Scientist: The target is a bacterial PqqD family protein: MYNFSDNIRIRTCDELSFLVNISNNTFFVLKTKTLKFLELKLNEGLTTNNLNIFDSNFISFIKELEKQNILEVNANEI

The starting nanobody, numbered sequentially along its chain, is: EVQLVESGGGLVQPGGSLRLSCVGSGRIDDYYYTGWYRQAPGQEPEFLARISRGGSTDYADSVKGRFTISRDLAKSTVYLQMDYLKPEDTAVYYCNAELSSFGLEAWGQGTQVTVSS

Computed backbone of the complex, before any changes:
């Protein structure tokens, strides 16, 4: 199951949301609407098994977030 | 992991020039855009310039004609040439890169530019 890494801190300012990895001080920006969509999908239980039902752009987005250590895959993954 | 490191900031007199550099840890032509923003204290970040994967450039009206973005793919580096600097150009300058079609951006730590006599 995908979740935000414990090292990620999020601050929302109107239309933009800022993500900081506090372990290495890397800094990322998303539109707040995009972050809210991501949060909804994480709350619905996004897994490596059900990721393939999404379009390729969303799959690439999730893979990039994992590559940047913003998301991590926790136990209960099938 | 993407890491972006800015350099070249400093103190310059009005009318002077500076060239900022942003070195990426990966290939910069793997990103959709690489660009520059600035932020003065108490202000929102301001877009300045960007360069696409294919090399097309885009500038904010406030800096057009004074600032030039360029890149060196062999060095994985993006540059911002800043000419005719004014005190209102004083800010922290950030390099960023768009990593995903969903608009995920990575940002560097910033470099201070101060324009003062």
């Amino acid at each position: 199951m995908y979740n935000f890494s414990d090292n990620i801190r999020i601050r929302t300012c109107d239309e933009l949301s800022f993500l900081v990895n506090i372990s290495n001080n890397t800094f990322f920006v998303l539109k707040t609407k995009t972050l809210k969509f991501l949060e909804l999908k994480l709350n619905e239980g996004l897994t490596t098994n059900n990721l393939n039902i999404f379009d390729s752009n969303f799959i690439s987005f999730i893979k990039e977030l994992e590559k940047q250590n913003i998301l991590e895959v926790n136990a209960n993954e099938i | 992991e993407v890491q972006l490191v800015e350099s070249g900031g400093g103190l310059v007199q009005p009318g002077g020039s500076l060239r900022l550099s942003c070195v990426g840890s990966g290939r910069i032509d793997d990103y959709y855009y690489t660009g520059w923003y600035r932020q003065a204290p108490g202000q929102e970040p301001e877009f300045l310039a960007r360069i696409s994967r294919g090399g097309s450039t885009d500038y904010a009206d406030s800096v057009k004609g004074r600032f030039t973005i360029s890149r060196d793919l062999a060095k994985s580096t993006v540059y911002l040439q800043m000419d005719y600097l004014k005190p209102e150009d004083t800010a922290v300058y950030y390099c960023n890169a768009e990593l995903s079609s969903f608009g995920l951006e990575a940002w560097g730590q910033g470099t201070q530019v101060t324009v003062s006599s």

Colleague: All structures and binding changes here are computational predictions, not measurements.

Scientist: The first round swaps in L99E on the binder. What does it replace?

Colleague: A CDR3 leucine resting against target E64 and Q68. The swap scores far below the starting design. No reliable pose emerges, but a negative charge beside E64 probably brings repulsion.

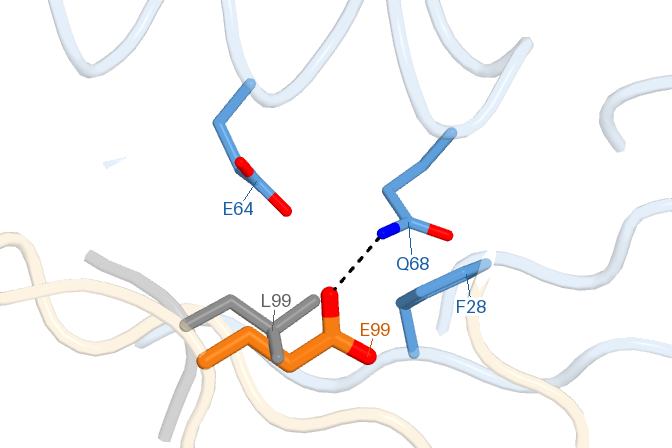
L99E near target F28, E64 and Q68, with the old side chain gray, the new one orange and target residues blue. Here and below, any dashes link polar atoms that lie close in one sampled model; a bond that most other predictions lack is treated as absent in the text.

Scientist: What about F102I, also in CDR3?

Colleague: F102 lies against target N57, F58 and F61, on a helix. Predicted binding is about unchanged, so the starting design stays. Isoleucine keeps those contacts, and binder S101 gains a hydrogen bond to N57. Another hydrophobic side chain can apparently stand in here.

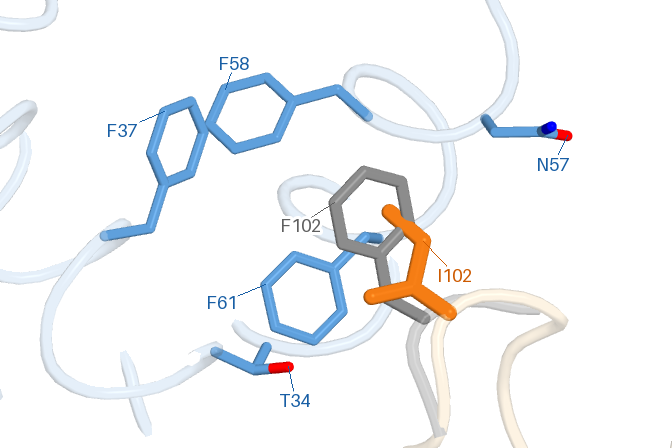
F102I beside target N57, F58 and F61.

Scientist: And E105D?

Colleague: This CDR3 glutamate forms a backbone-to-backbone hydrogen bond with target V29. Aspartate is predicted to weaken binding. Its placement is uncertain, but it generally suits extended strands less well, which might disturb that pairing.

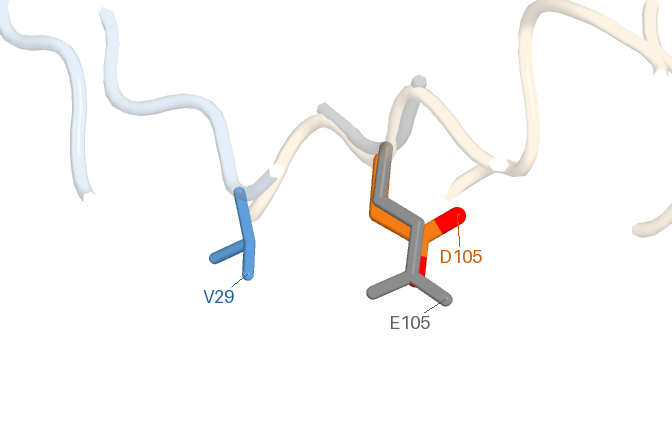
E105D beside target V29.

Scientist: How do L99I and F102P fare together?

Colleague: L99 meets target E64 and Q68, while F102 meets N57, F58 and F61. The pair scores below the running best, without a dependable pose. Proline might distort the loop, but neither swap can be singled out.

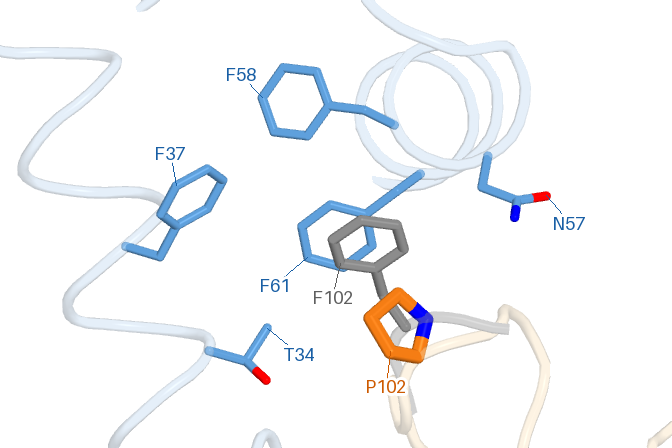
F102P near target N57, F58 and F61.

Scientist: What happens with Y32L, in CDR1?

Colleague: Y32 has no consistent contact with the target. The swap scores level with the running best and is not kept. Leucine finds no steady partner either, which may be why little changes.

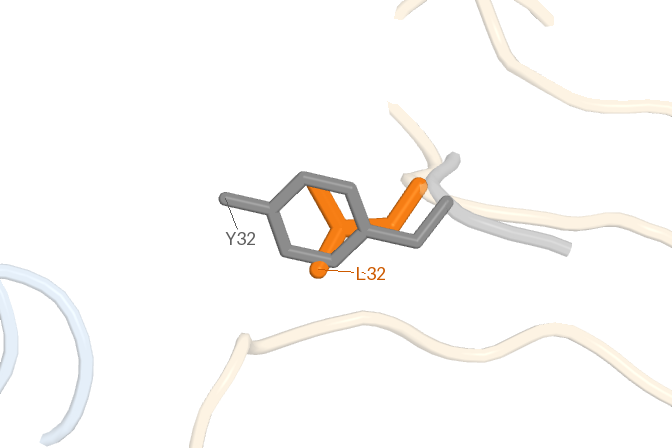
Y32L, with no target residue close enough to draw.

Scientist: Back in CDR3, what about L104I?

Colleague: L104 nestles among target F28, L30, L65 and I70, a hydrophobic patch between strand and helix. Isoleucine scores below it. The new pose is unresolved, though branching next to the backbone may fit this patch poorly.

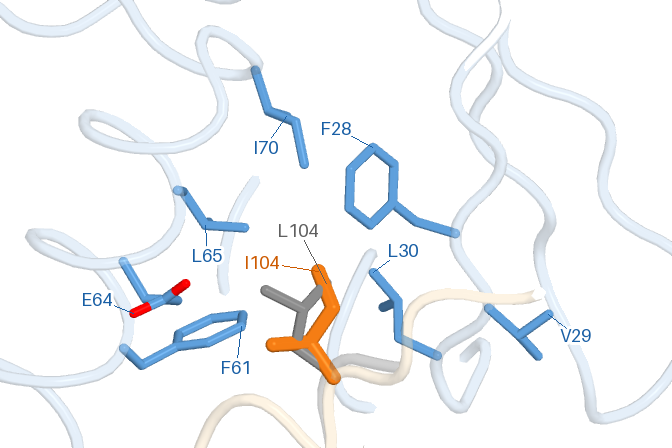
L104I among target F28, L30, L65 and I70.

Scientist: What does Y32F with S101T do?

Colleague: Y32 lacks a steady target partner, and S101 in CDR3 only grazes target N57. Together the swaps are predicted to strengthen binding, and both enter the running best. F32 still has no steady partner and T101 still grazes N57, so the contacts don't explain the gain.

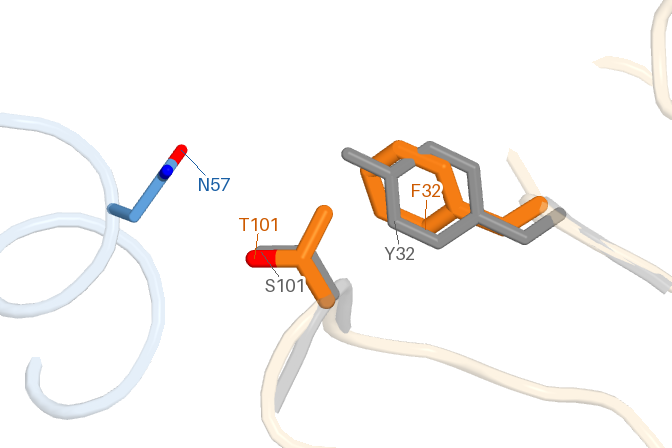
S101T and Y32F, with target N57.

Scientist: And G103M?

Colleague: This CDR3 glycine lightly brushes target V29 and L30. Methionine scores far below the running best. There is no trustworthy pose, but the loop may need glycine's small size or backbone freedom.

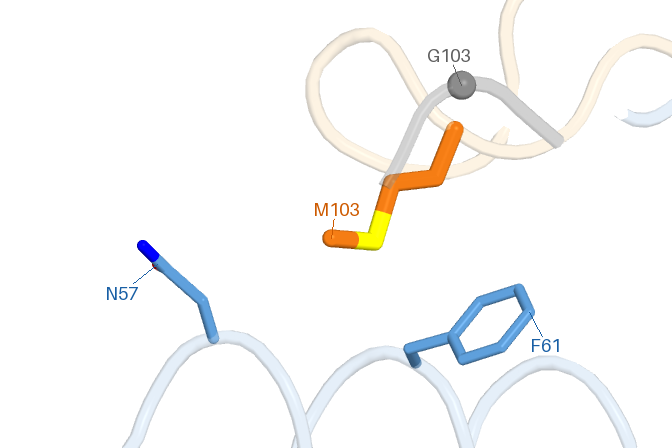
G103M near target N57 and F61.

Scientist: How does E105Q fare?

Colleague: E105 pairs with target V29 through the backbone. Glutamine scores above the running best and is carried forward. The same hydrogen bond remains, so the benefit may come from shedding the charge while keeping a long, polar side chain.

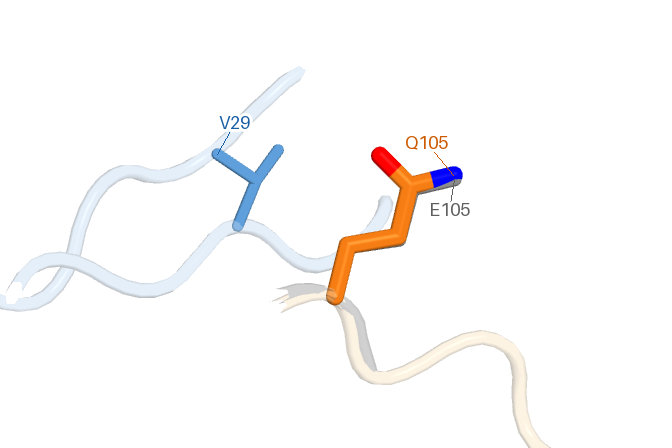
E105Q beside target V29.

Scientist: This round combines L99Y and A106L. Where do they sit?

Colleague: Both are in CDR3, L99 against target E64 and Q68, and A106 against target F28. The pair is predicted to weaken binding greatly. L106 still meets F28, but Y99 only skims its partners, and binder E1 loses its hydrogen bond to target N69. Added bulk at either position may unsettle the fit.

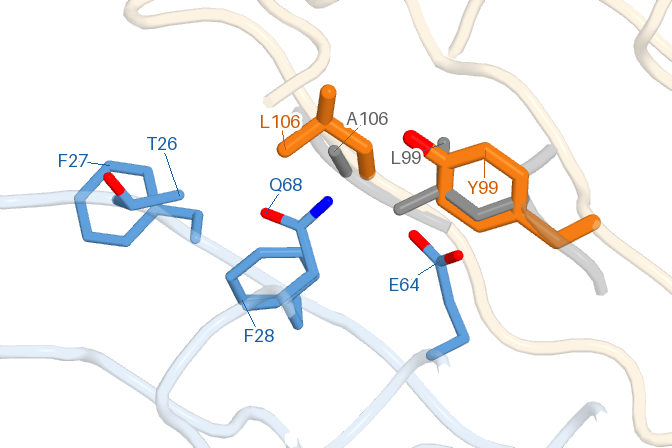
L99Y and A106L near target F28, E64 and Q68.

Scientist: What about L104F with Q105F?

Colleague: L104 occupies the target's hydrophobic patch, and Q105 pairs with target V29. This combination scores below the running best. Yet F104 adds target F61, E64 and Q68, and F105 keeps the backbone bond while leaning on V29. Binder F102 and G103 gain backbone hydrogen bonds to target T34 and K31 respectively, and binder P45 meets target F18. The added contacts don't account for the drop.

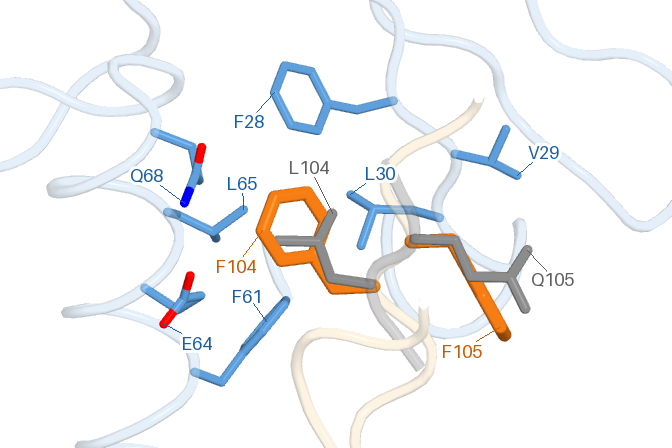
L104F and Q105F among target F28, V29, L30 and F61.

Scientist: What if T101S restores the serine?

Colleague: T101 just brushes target N57. The reversal scores about the same, so threonine stays. Serine touches N57 just as lightly. This suggests Y32F contributes more to the earlier paired gain, although the background now includes Q105.

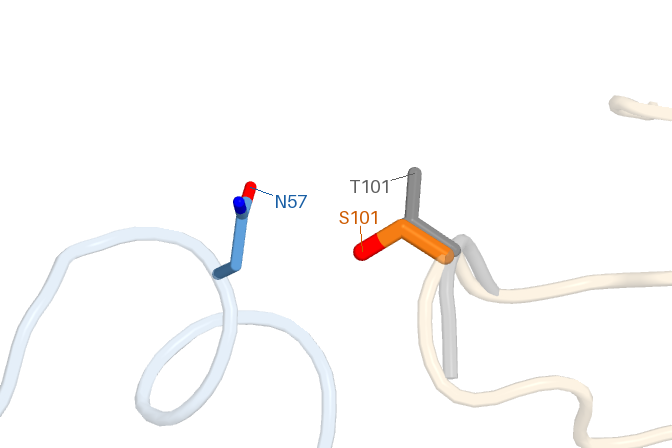
T101S beside target N57.

Scientist: And F102Y?

Colleague: In the running best, F102 contacts target T34 and F37 as well as N57, F58 and F61. Tyrosine is predicted to strengthen binding and is kept. It has the same partners. Its hydroxyl may suit the polar rim of this aromatic patch, though no new hydrogen bond appears.

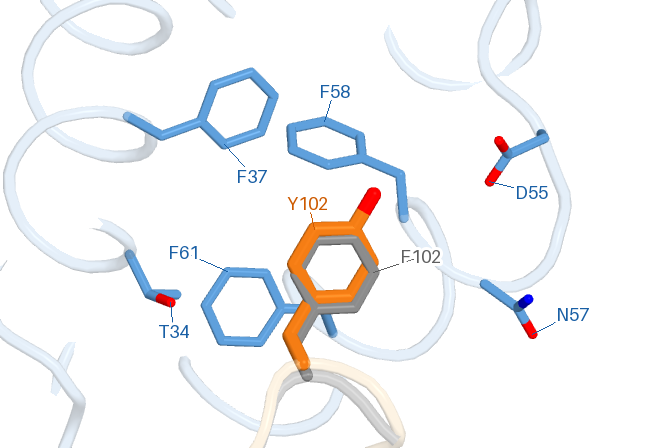
F102Y among target T34, F37, N57, F58 and F61.

Scientist: What does Q105L do?

Colleague: Q105 holds the backbone pairing with target V29. Leucine scores far below it. The bond survives, so the contacts leave the loss unexplained, but this position may prefer a polar side chain.

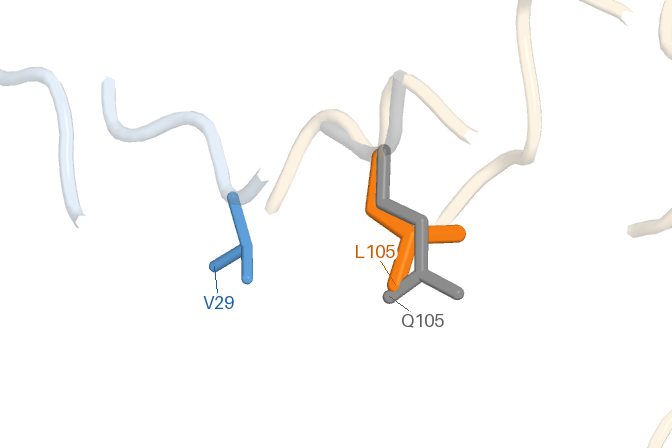
Q105L beside target V29.

Scientist: How about L99R?

Colleague: L99 still rests on target E64 and Q68. The prediction is much weaker binding. Arginine forms a salt bridge with E64, but loses Q68 and comes near the target's positive K67. Binder E1 also loses its bond to target N69, although binder P45 and T101 now settle against target L16 and N57 respectively. Repulsion and a poorer fit probably outweigh the salt bridge.

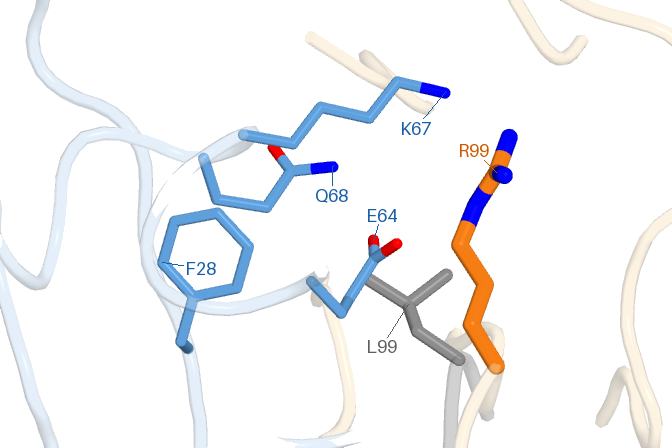
L99R near target E64, K67 and Q68.

Scientist: And L104F on its own?

Colleague: L104 touches target F28, L30, L65 and I70. Phenylalanine scores level with it, so leucine stays. The ring again adds F61, E64 and Q68, with no predicted benefit. That points to Q105F as the likelier cost in the earlier pair, though the binder now carries Y102.

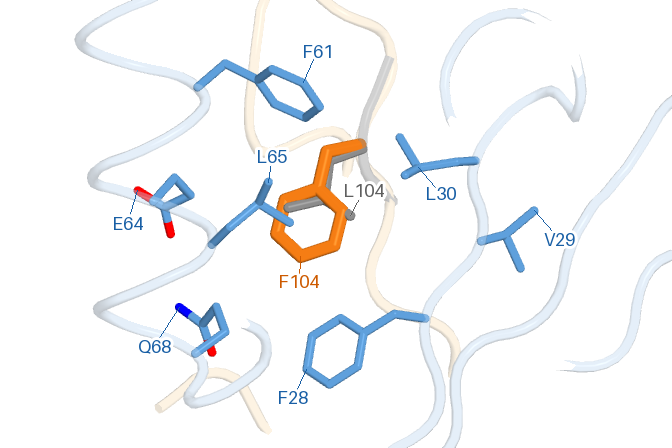
L104F among target F28, L30, F61 and L65.

Scientist: What happens with Y102H?

Colleague: Y102 spans target T34, F37, N57, F58 and F61. Histidine scores below the running best. It loses T34 and F37, while binder S100 picks up F61. The smaller, more polar ring probably covers this patch less well.

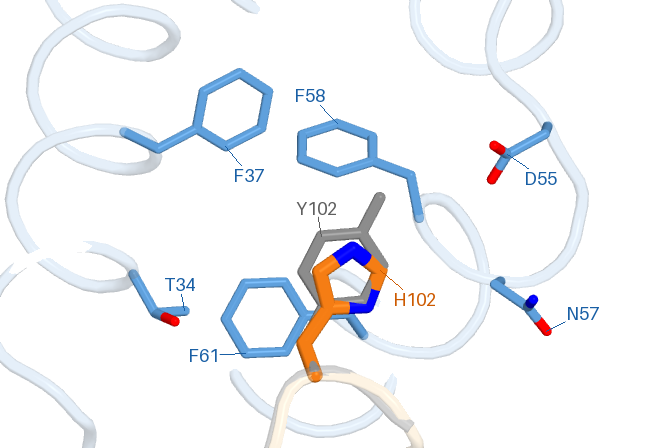
Y102H among target T34, F37, F58 and F61.

Scientist: And Y102D?

Colleague: It replaces the same tyrosine on the target's aromatic patch, and is predicted to weaken binding sharply. Aspartate retains only target F61. A short, charged side chain is probably a poor partner for clustered phenylalanines.

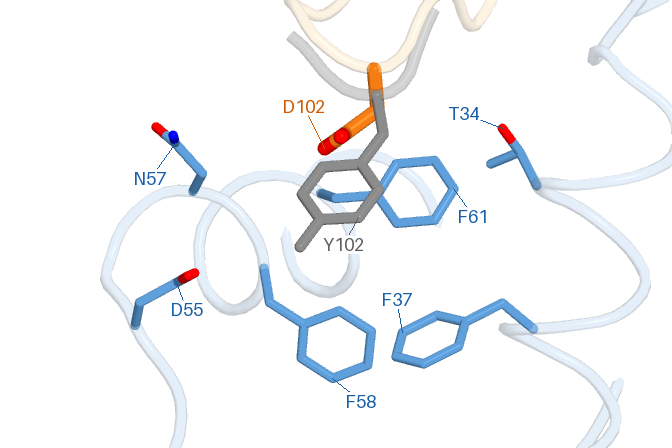
Y102D among target F37, D55, F58 and F61.

Scientist: Which design is best overall?

Colleague: The one carrying Y32F, S101T, F102Y and E105Q: EVQLVESGGGLVQPGGSLRLSCVGSGRIDDYFYTGWYRQAPGQEPEFLARISRGGSTDYADSVKGRFTISRDLAKSTVYLQMDYLKPEDTAVYYCNAELSTYGLQAWGQGTQVTVSS

It scores far above the start, and its interface is predicted with moderate confidence.

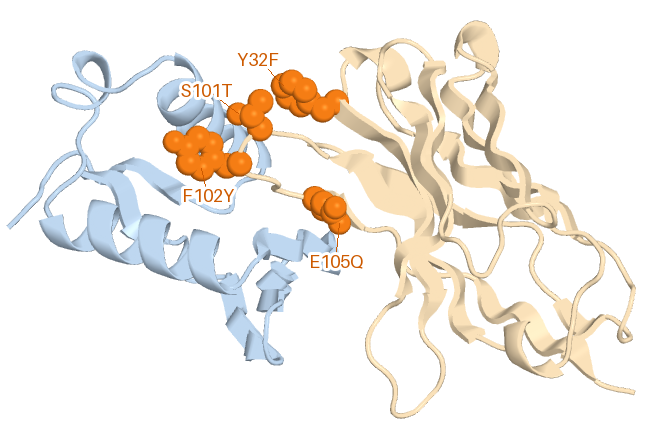
The final complex, target pale blue and binder pale orange, with side chains that differ from the start as orange spheres.

Scientist: So what does this target want from a binder?

Colleague: The predictions favor a CDR3 that covers hydrophobic surface and pairs with a target strand. Binder position 102 does best with tyrosine against target F37, F58 and F61. Position 104 takes leucine or phenylalanine against target F28, L30, L65 and I70, and 99 favors leucine against target E64 and Q68.

Binder Q105 and framework W107 bond to the backbone of target V29 and F27, with neutral, polar glutamine preferred at 105. Binder E1, V2 and Q109 add framework hydrogen bonds, though no swap tests them or W107. Phenylalanine at 32 may help indirectly.

The predictions disfavor either charge at 99, histidine or aspartate at 102, methionine in place of G103, isoleucine at 104, aspartate or leucine at 105, and enlarging 99 and 106 together. Extra contacts alone do not ensure stronger predicted binding.